User: The target is a eukaryotic NADAR domain-containing protein, and the site is a patch of helices and loops with aromatic, polar and charged side chains. The binder is an 85-residue minibinder.

Target: MDNFLVSEMKIAGKVWLSCEQYFQAMKFREEEYREQIRKESSGTKVWSMGQSRRYKIVENWEEIKVDVMYEANKAKFSQNAKLKEVLLSTKGDIDARGFPFWAYWNGRILERIREELRAKEERDEKALKLLLDAFEDYRFSRKDPKGWAMKQKKTAEAKSKPEQEK

Starting binder: NDEDIEEALLQILIMLLIIYINTGNGDDKKKIKKLMKIVLKIYMIYLKRINGDDDDDDDDDFDIDDDDIYQFLDFLEAQAKKMQQ

Modelled complex:
Amino acid sequence: MDNFLVSEMKIAGKVWLSCEQYFQAMKFREEEYREQIRKESSGTKVWSMGQSRRYKIVENWEEIKVDVMYEANKAKFSQNAKLKEVLLSTKGDIDARGFPFWAYWNGRILERIREELRAKEERDEKALKLLLDAFEDYRFSRKDPKGWAMKQKKTAEAKSKPEQEK
Amino acid sequence: NDEDIEEALLQILIMLLIIYINTGNGDDKKKIKKLMKIVLKIYMIYLKRINGDDDDDDDDDFDIDDDDIYQFLDFLEAQAKKMQQ
Repeated sequence: MDNFLVSEMKIAGKVWLSCEQYFQAMKFREEEYREQIRKESSGTKVWSMGQSRRYKIVENWEEIKVDVMYEANKAKFSQNAKLKEVLLSTKGDIDARGFPFWAYWNGRILERIREELRAKEERDEKALKLLLDAFEDYRFSRKDPKGWAMKQKKTAEAKSKPEQEK
Repeated sequence: NDEDIEEALLQILIMLLIIYINTGNGDDKKKIKKLMKIVLKIYMIYLKRINGDDDDDDDDDFDIDDDDIYQFLDFLEAQAKKMQQ
């Protein structure tokens, strides 16, 4: 379940070789540069092309980057029957190895996709709602950091007030 | 040349990742991570030169987002494990 794995996927009418390819390309508005990244098969070069500062990164990248990785993975697992079967066979938390940020979000992305691909009668709707809420909270934290910080303060204050929690 | 240096730096990164994987001490792991970040930064300088990017721009001191650095190191770790078979 590797974002650099070569597994062709179609997104918006174009074929992408890997989730990483799509992720790095979506940083940029310039279609010509996106096409250069899409045609590059080397994972190390794809990643390095995404670090280019010759092209402006979209202004809301930090807000949307987790959603972009989710979109790529959703296409990957929905369009590859073997990968879909493997994902659906897993149970419980999916622990992606690695450093904290992407280890956390890659696990949450796969758990979300696993529930979304399940037949409705097998879906854990409570778990899916908690995952969707976490994605929305992340977007909020990047779009409105001050509002998000105020929300965290109110939550902490409510928990620390005895006798009002019942 | 820049291509020879780029390949050497990539091999150093892979060797550091193998050492990192096999290190059990948490403090030592943190030191190895810091070294990998330094080597990765140097690697990016040479990769830019090979790709024809300007090396006399304000980008020489720009900070690559830590999440992107760590994503790349995770990828190299997975590659290094495959090579250990």

What kind of evidence is there?

Advisor: Every structure and binding effect here is predicted, and none of these binders has been made or tested.

User: The first step is D58→E, at a binder loop residue with no steady target contact. Does it tighten or loosen the modelled complex?

Advisor: Neither; it is about the same. E58 only grazes the target's R53, so the extra reach seems to add little. The starting design remains the running best.

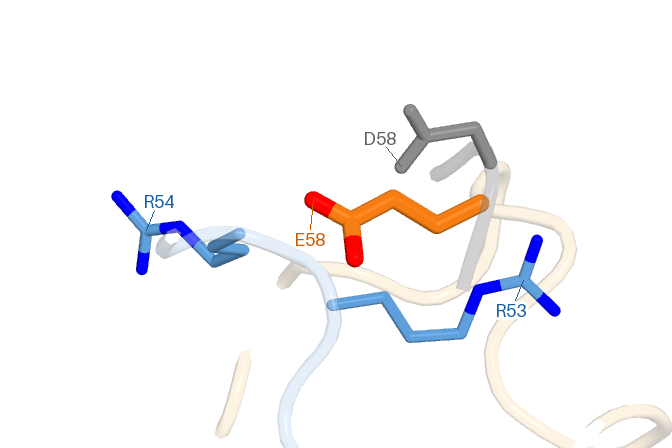
D58→E near target R53 and R54, with the old binder overlaid on the new pose: old side chain gray, new one orange, target residues blue. The close-ups each come from a single predicted structure, whose polar contacts are dashed; the text follows the consensus of the predictions, so the two can differ.

User: Binder L40, in helix 2, rests on target W47, and loop residue D53 forms a salt bridge with target R54. Does L40→A/D53→I lose predicted affinity?

Advisor: No, it gains affinity and becomes the running best. A40 has no steady contact, but I53 packs against target S48, M49 and S52. Binder L47 now meets target W47, and binder K48 hydrogen-bonds to target Q51's backbone. The new packing may outweigh the salt bridge, though neither substitution is isolated.

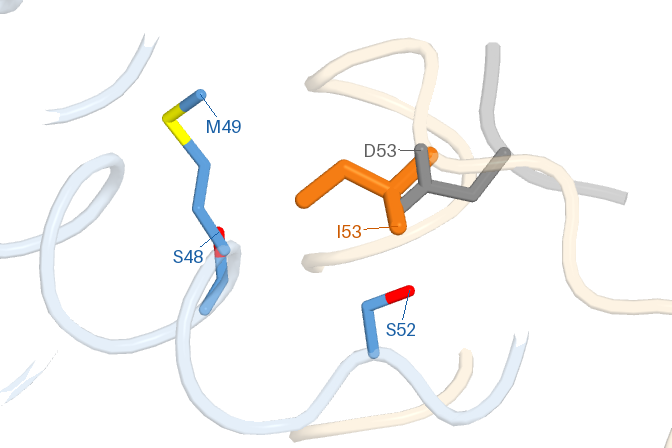
D53→I by target S48, M49 and S52, with the old binder overlaid on the new pose.

User: Binder loop residue D61 has no steady target contact. Is D61→L predicted to bind worse than the running best?

Advisor: No, better, so it carries forward. L61 makes no steady contact either, while binder D54 takes over D55's hydrogen bonds to target S52 and R53. Removing a charge may settle this acidic loop, but the contacts don't explain the gain.

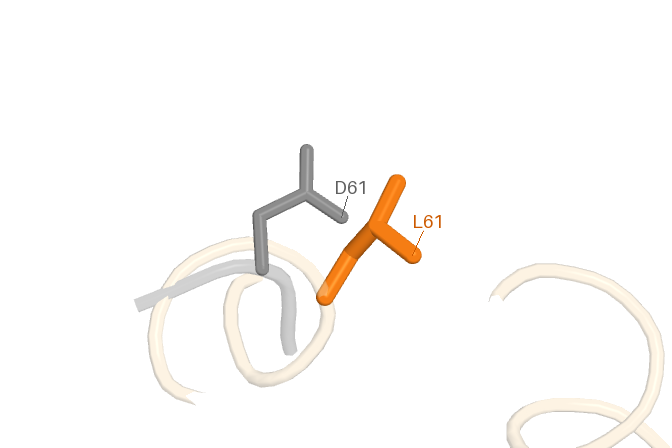
D61→L, with no target residue close enough to draw.

User: Binder M36, in helix 2, lies against target F99. How would you describe the predicted impact of M36→A?

Advisor: Negative, most likely, so M36 stays. Alanine loses the contact, probably being too short to cover the ring, and the loop's hydrogen bonds rearrange.

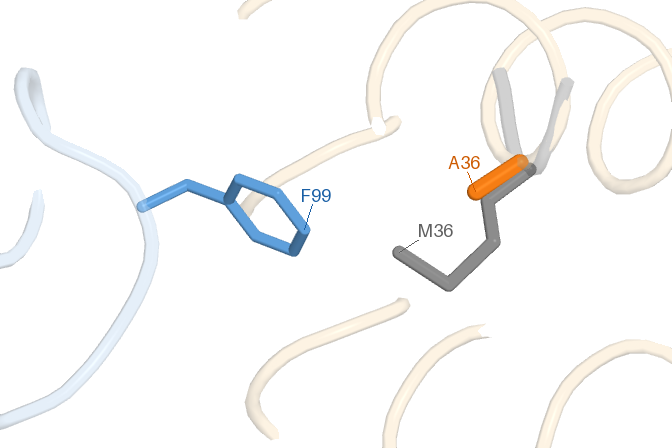
M36→A near target F99.

User: Binder I53 packs on target S48, M49 and S52. In helix 3, Y70 touches target F99, and D74 touches G98 and F99, hydrogen-bonding to the latter's backbone. Would you keep I53→S/Y70→L/D74→V or drop it?

Advisor: Drop it; predicted binding suffers. The pose shifts, and S53 has no steady contact. L70 and V74 still touch target F99, but the backbone bond is gone. Any of the three could be responsible.

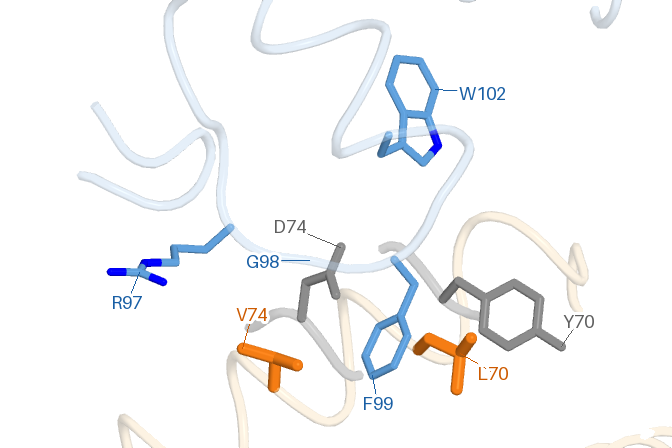
Y70→L and D74→V by target R97, G98, F99 and W102.

User: Binder K48, in helix 2, packs on target Q51 and hydrogen-bonds to its backbone. Would you expect K48→M to loosen the hold?

Advisor: Yes, it loosens in the model, so K48 stays. Methionine retains the packing but has no donor for that bond. Binder D68 also loses its hydrogen bond to target Q51, so weaker polar anchoring may be the cost.

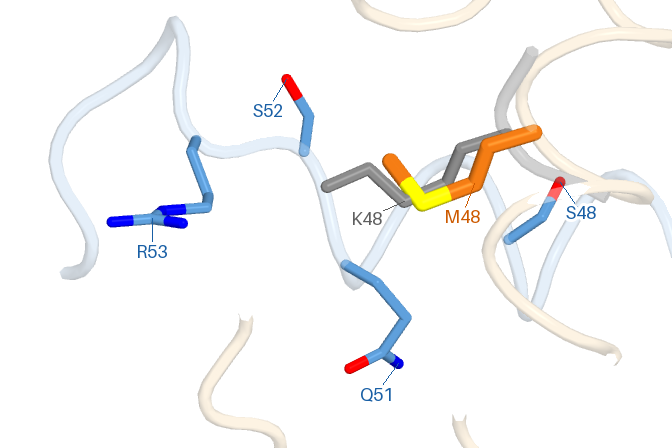
K48→M by target S48, Q51, S52 and R53.

User: Besides K48's contacts, binder N51 touches target K45 and hydrogen-bonds to S48. Binder Q71 packs on target F4 and W102 and hydrogen-bonds to E20 and Q24. Does K48→M/N51→G/Q71→H tighten or loosen the modelled complex?

Advisor: It loosens it greatly and is dropped. The model finds no reliable pose, so new contacts can't be read. Disturbing several hydrogen-bonding side chains at once is a plausible cause.

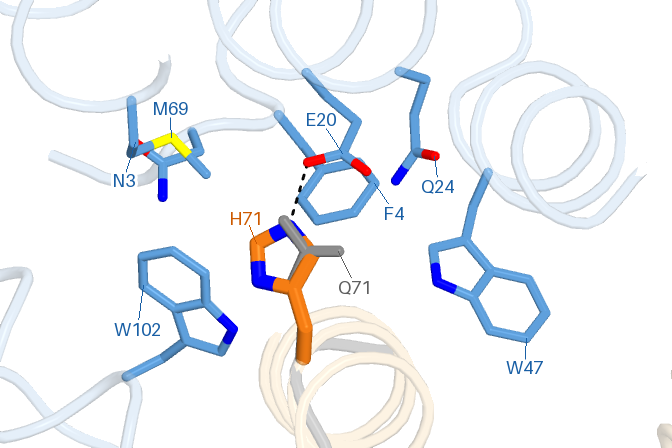
Q71→H with target residues including E20, Q24 and W102.

User: Binder Y70 rests on target F99. Does Y70→L alone lose predicted affinity?

Advisor: Yes, affinity is lost, so tyrosine stays. Leucine still touches F99, but probably matches it less well than another aromatic ring does. Binder L47 also leaves target W47, and new salt bridges from the loop apparently don't compensate.

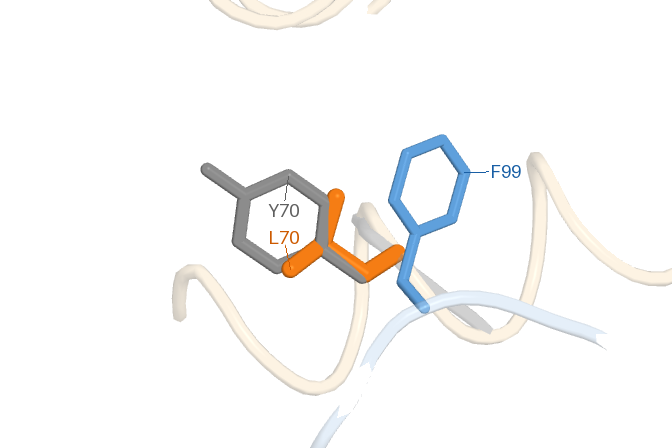
Y70→L by target F99.

User: Binder D74 touches target G98 and F99 and hydrogen-bonds to F99's backbone. Is D74→H predicted to bind worse than the running best?

Advisor: Yes, worse, so D74 stays. Histidine lies against target R97 and G98, without the backbone bond. Valine also lacks that bond, which suggests aspartate suits this loop as a compact acceptor.

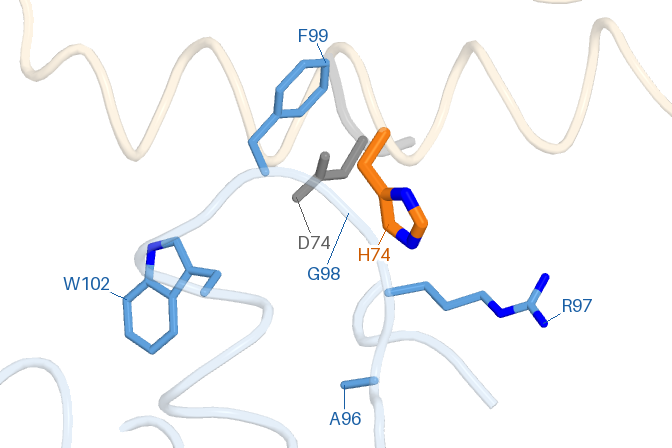
D74→H by target R97, G98 and F99.

User: Binder M44, in helix 2, packs on target W47 and Q51. What is the predicted impact of M44→T?

Advisor: Positive, most likely, and this becomes the running best. Threonine touches the same two residues. A shorter, less flexible side chain may fit more easily, but the contacts alone don't show why.

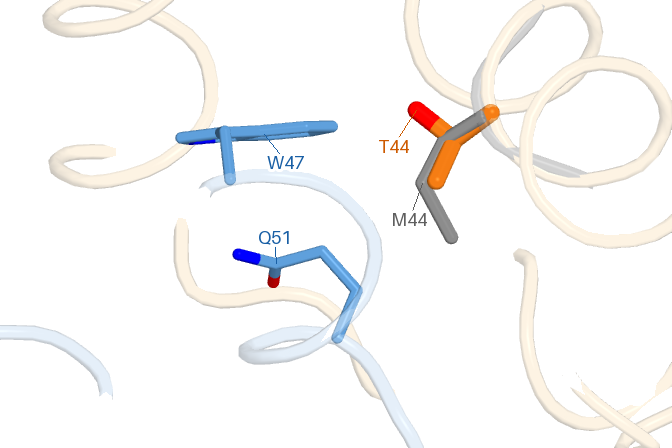
M44→T by target W47 and Q51.

User: Binder D54 touches target R54, D58 has no steady contact, and F75, in helix 3, packs on target F4. Would you keep D54→A/D58→E/F75→V or drop it?

Advisor: Drop it; predicted binding suffers. A54 makes a backbone hydrogen bond to target R54, but E58 and V75 have no steady partners, and binder I53 leaves target S52. Lost packing may matter, though no single substitution can be blamed.

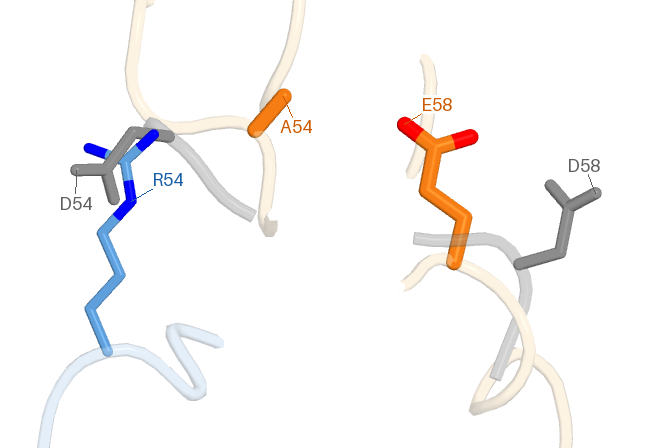
D54→A and D58→E near target R54.

User: Binder L47, in helix 2, packs on target W47 and S48, while D58 still lacks a steady contact. Would you expect L47→V/D58→E to loosen the hold?

Advisor: Yes, it is predicted to loosen, so it is dropped. V47 reaches only target S48, E58 stays unengaged, and binder N51 loses its hydrogen bond to target S48. Since D58→E alone is about neutral in the starting design, the shorter valine is the likelier cause.

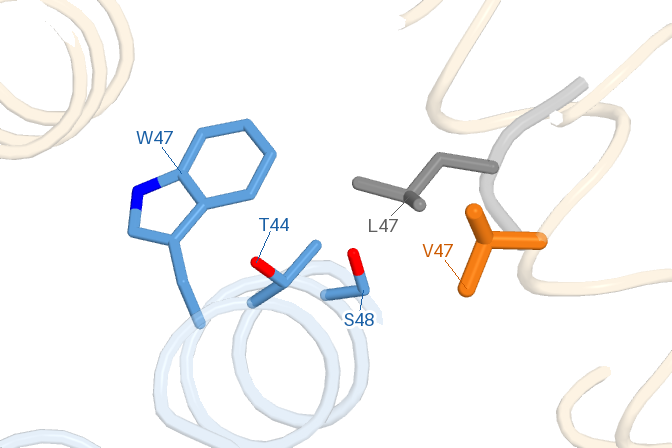
L47→V by target T44, W47 and S48.

User: Binder K48 hydrogen-bonds to target Q51's backbone. Binder Q71 packs on target F4 and W102 and bonds to E20, and binder F75 touches target F4. Does K48→Q/Q71→N/F75→V tighten or loosen the modelled complex?

Advisor: It tightens it, giving a new running best in a shifted pose. Q48 just brushes target S52, N71 hydrogen-bonds to target E20 and Q24, and V75 packs on target E20, G43 and T44. Helix 1 gains contacts: E6 forms a salt bridge with target K45, L10 meets target T44, and I21 meets target F99 as binder M36 leaves it.

Smaller side chains may let the binder reseat. Credit belongs to the set, since V75 also appears in a losing variant. Evidently the K48 and M36 contacts are dispensable in this pose.

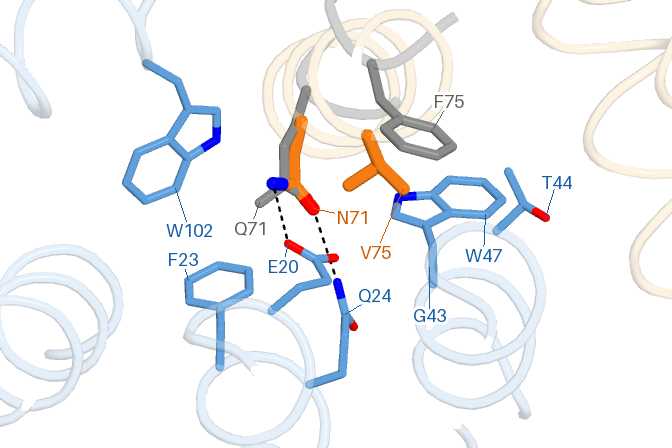
Q71→N and F75→V by target E20, Q24, G43 and T44.

User: Binder loop residue D55 has no steady target contact. Does D55→T lose predicted affinity?

Advisor: Yes, a great deal, so D55 stays. No trustworthy pose emerges. Aspartate may help shape the loop, but the contacts offer no explanation.

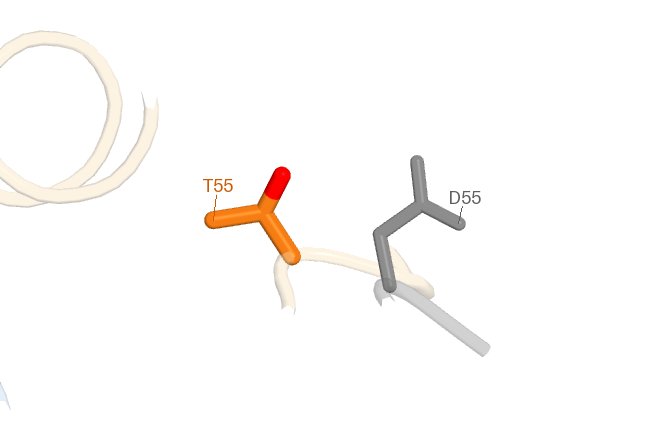
D55→T, with no target residue close enough to draw.

User: Binder Y70 now packs on target F99 and P100, and D58 remains unengaged. Is D58→E/Y70→D predicted to bind worse than the running best?

Advisor: Yes, far worse, so it is dropped. E58 finds no partner. D70 touches target F99 and hydrogen-bonds to F101's backbone, but the pose shifts and binder E6, L10 and I21 lose their contacts. Replacing the ring with a charge beside this nonpolar loop is the likelier cause, consistent with leucine also faring worse there.

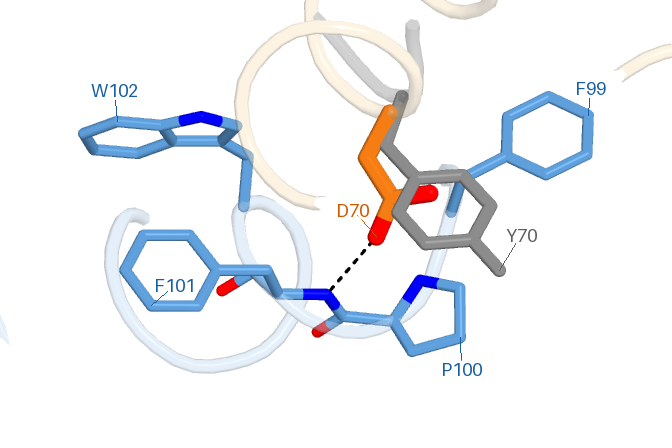
Y70→D by target F99, P100, F101 and W102.

User: Which design is best overall?

Advisor: The one carrying L40→A/M44→T/K48→Q/D53→I/D61→L/Q71→N/F75→V. It is predicted to bind far better than the start, with a confidently modelled interface.

Its sequence: NDEDIEEALLQILIMLLIIYINTGNGDDKKKIKKLMKIVAKIYTIYLQRINGIDDDDDDDLFDIDDDDIYNFLDVLEAQAKKMQQ

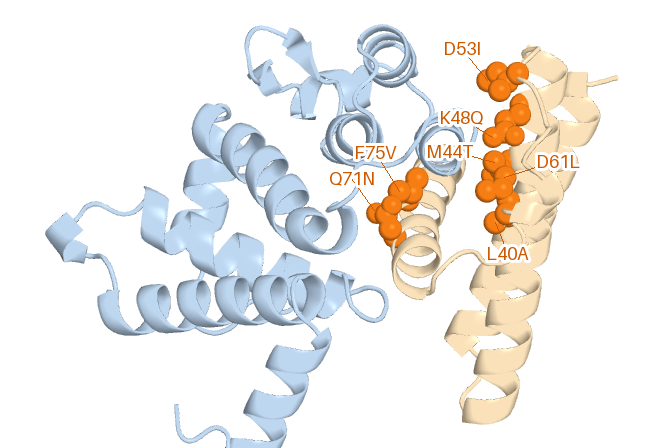
The whole final complex, target pale blue and binder pale orange, with side chains that differ from the start as orange spheres.

User: What does this target want from a binder?

Advisor: The predictions favor nonpolar cover on its exposed rings. Target F99 is met by binder L17, Y20, I21, L73 and Y70, where tyrosine is preferred. Target W47 is met by binder A40, I64 and F72.

Around these, they favor compact polar partners: binder N71 for target E20 and Q24, and binder T44 for target S48. Binder acids E6, D67 and D68 pair with target K45, K65 and K27 respectively, although these are never varied. The small V75 suits target G43 and T44 in the final pose, alongside N71 and Q48.

They argue against removing the ring at binder position 70, shortening binder L47, placing methionine at 48, or swapping D74 for histidine. Loop residues without contacts also need care: the model rewards leucine at binder position 61 but strongly disfavors threonine in place of D55.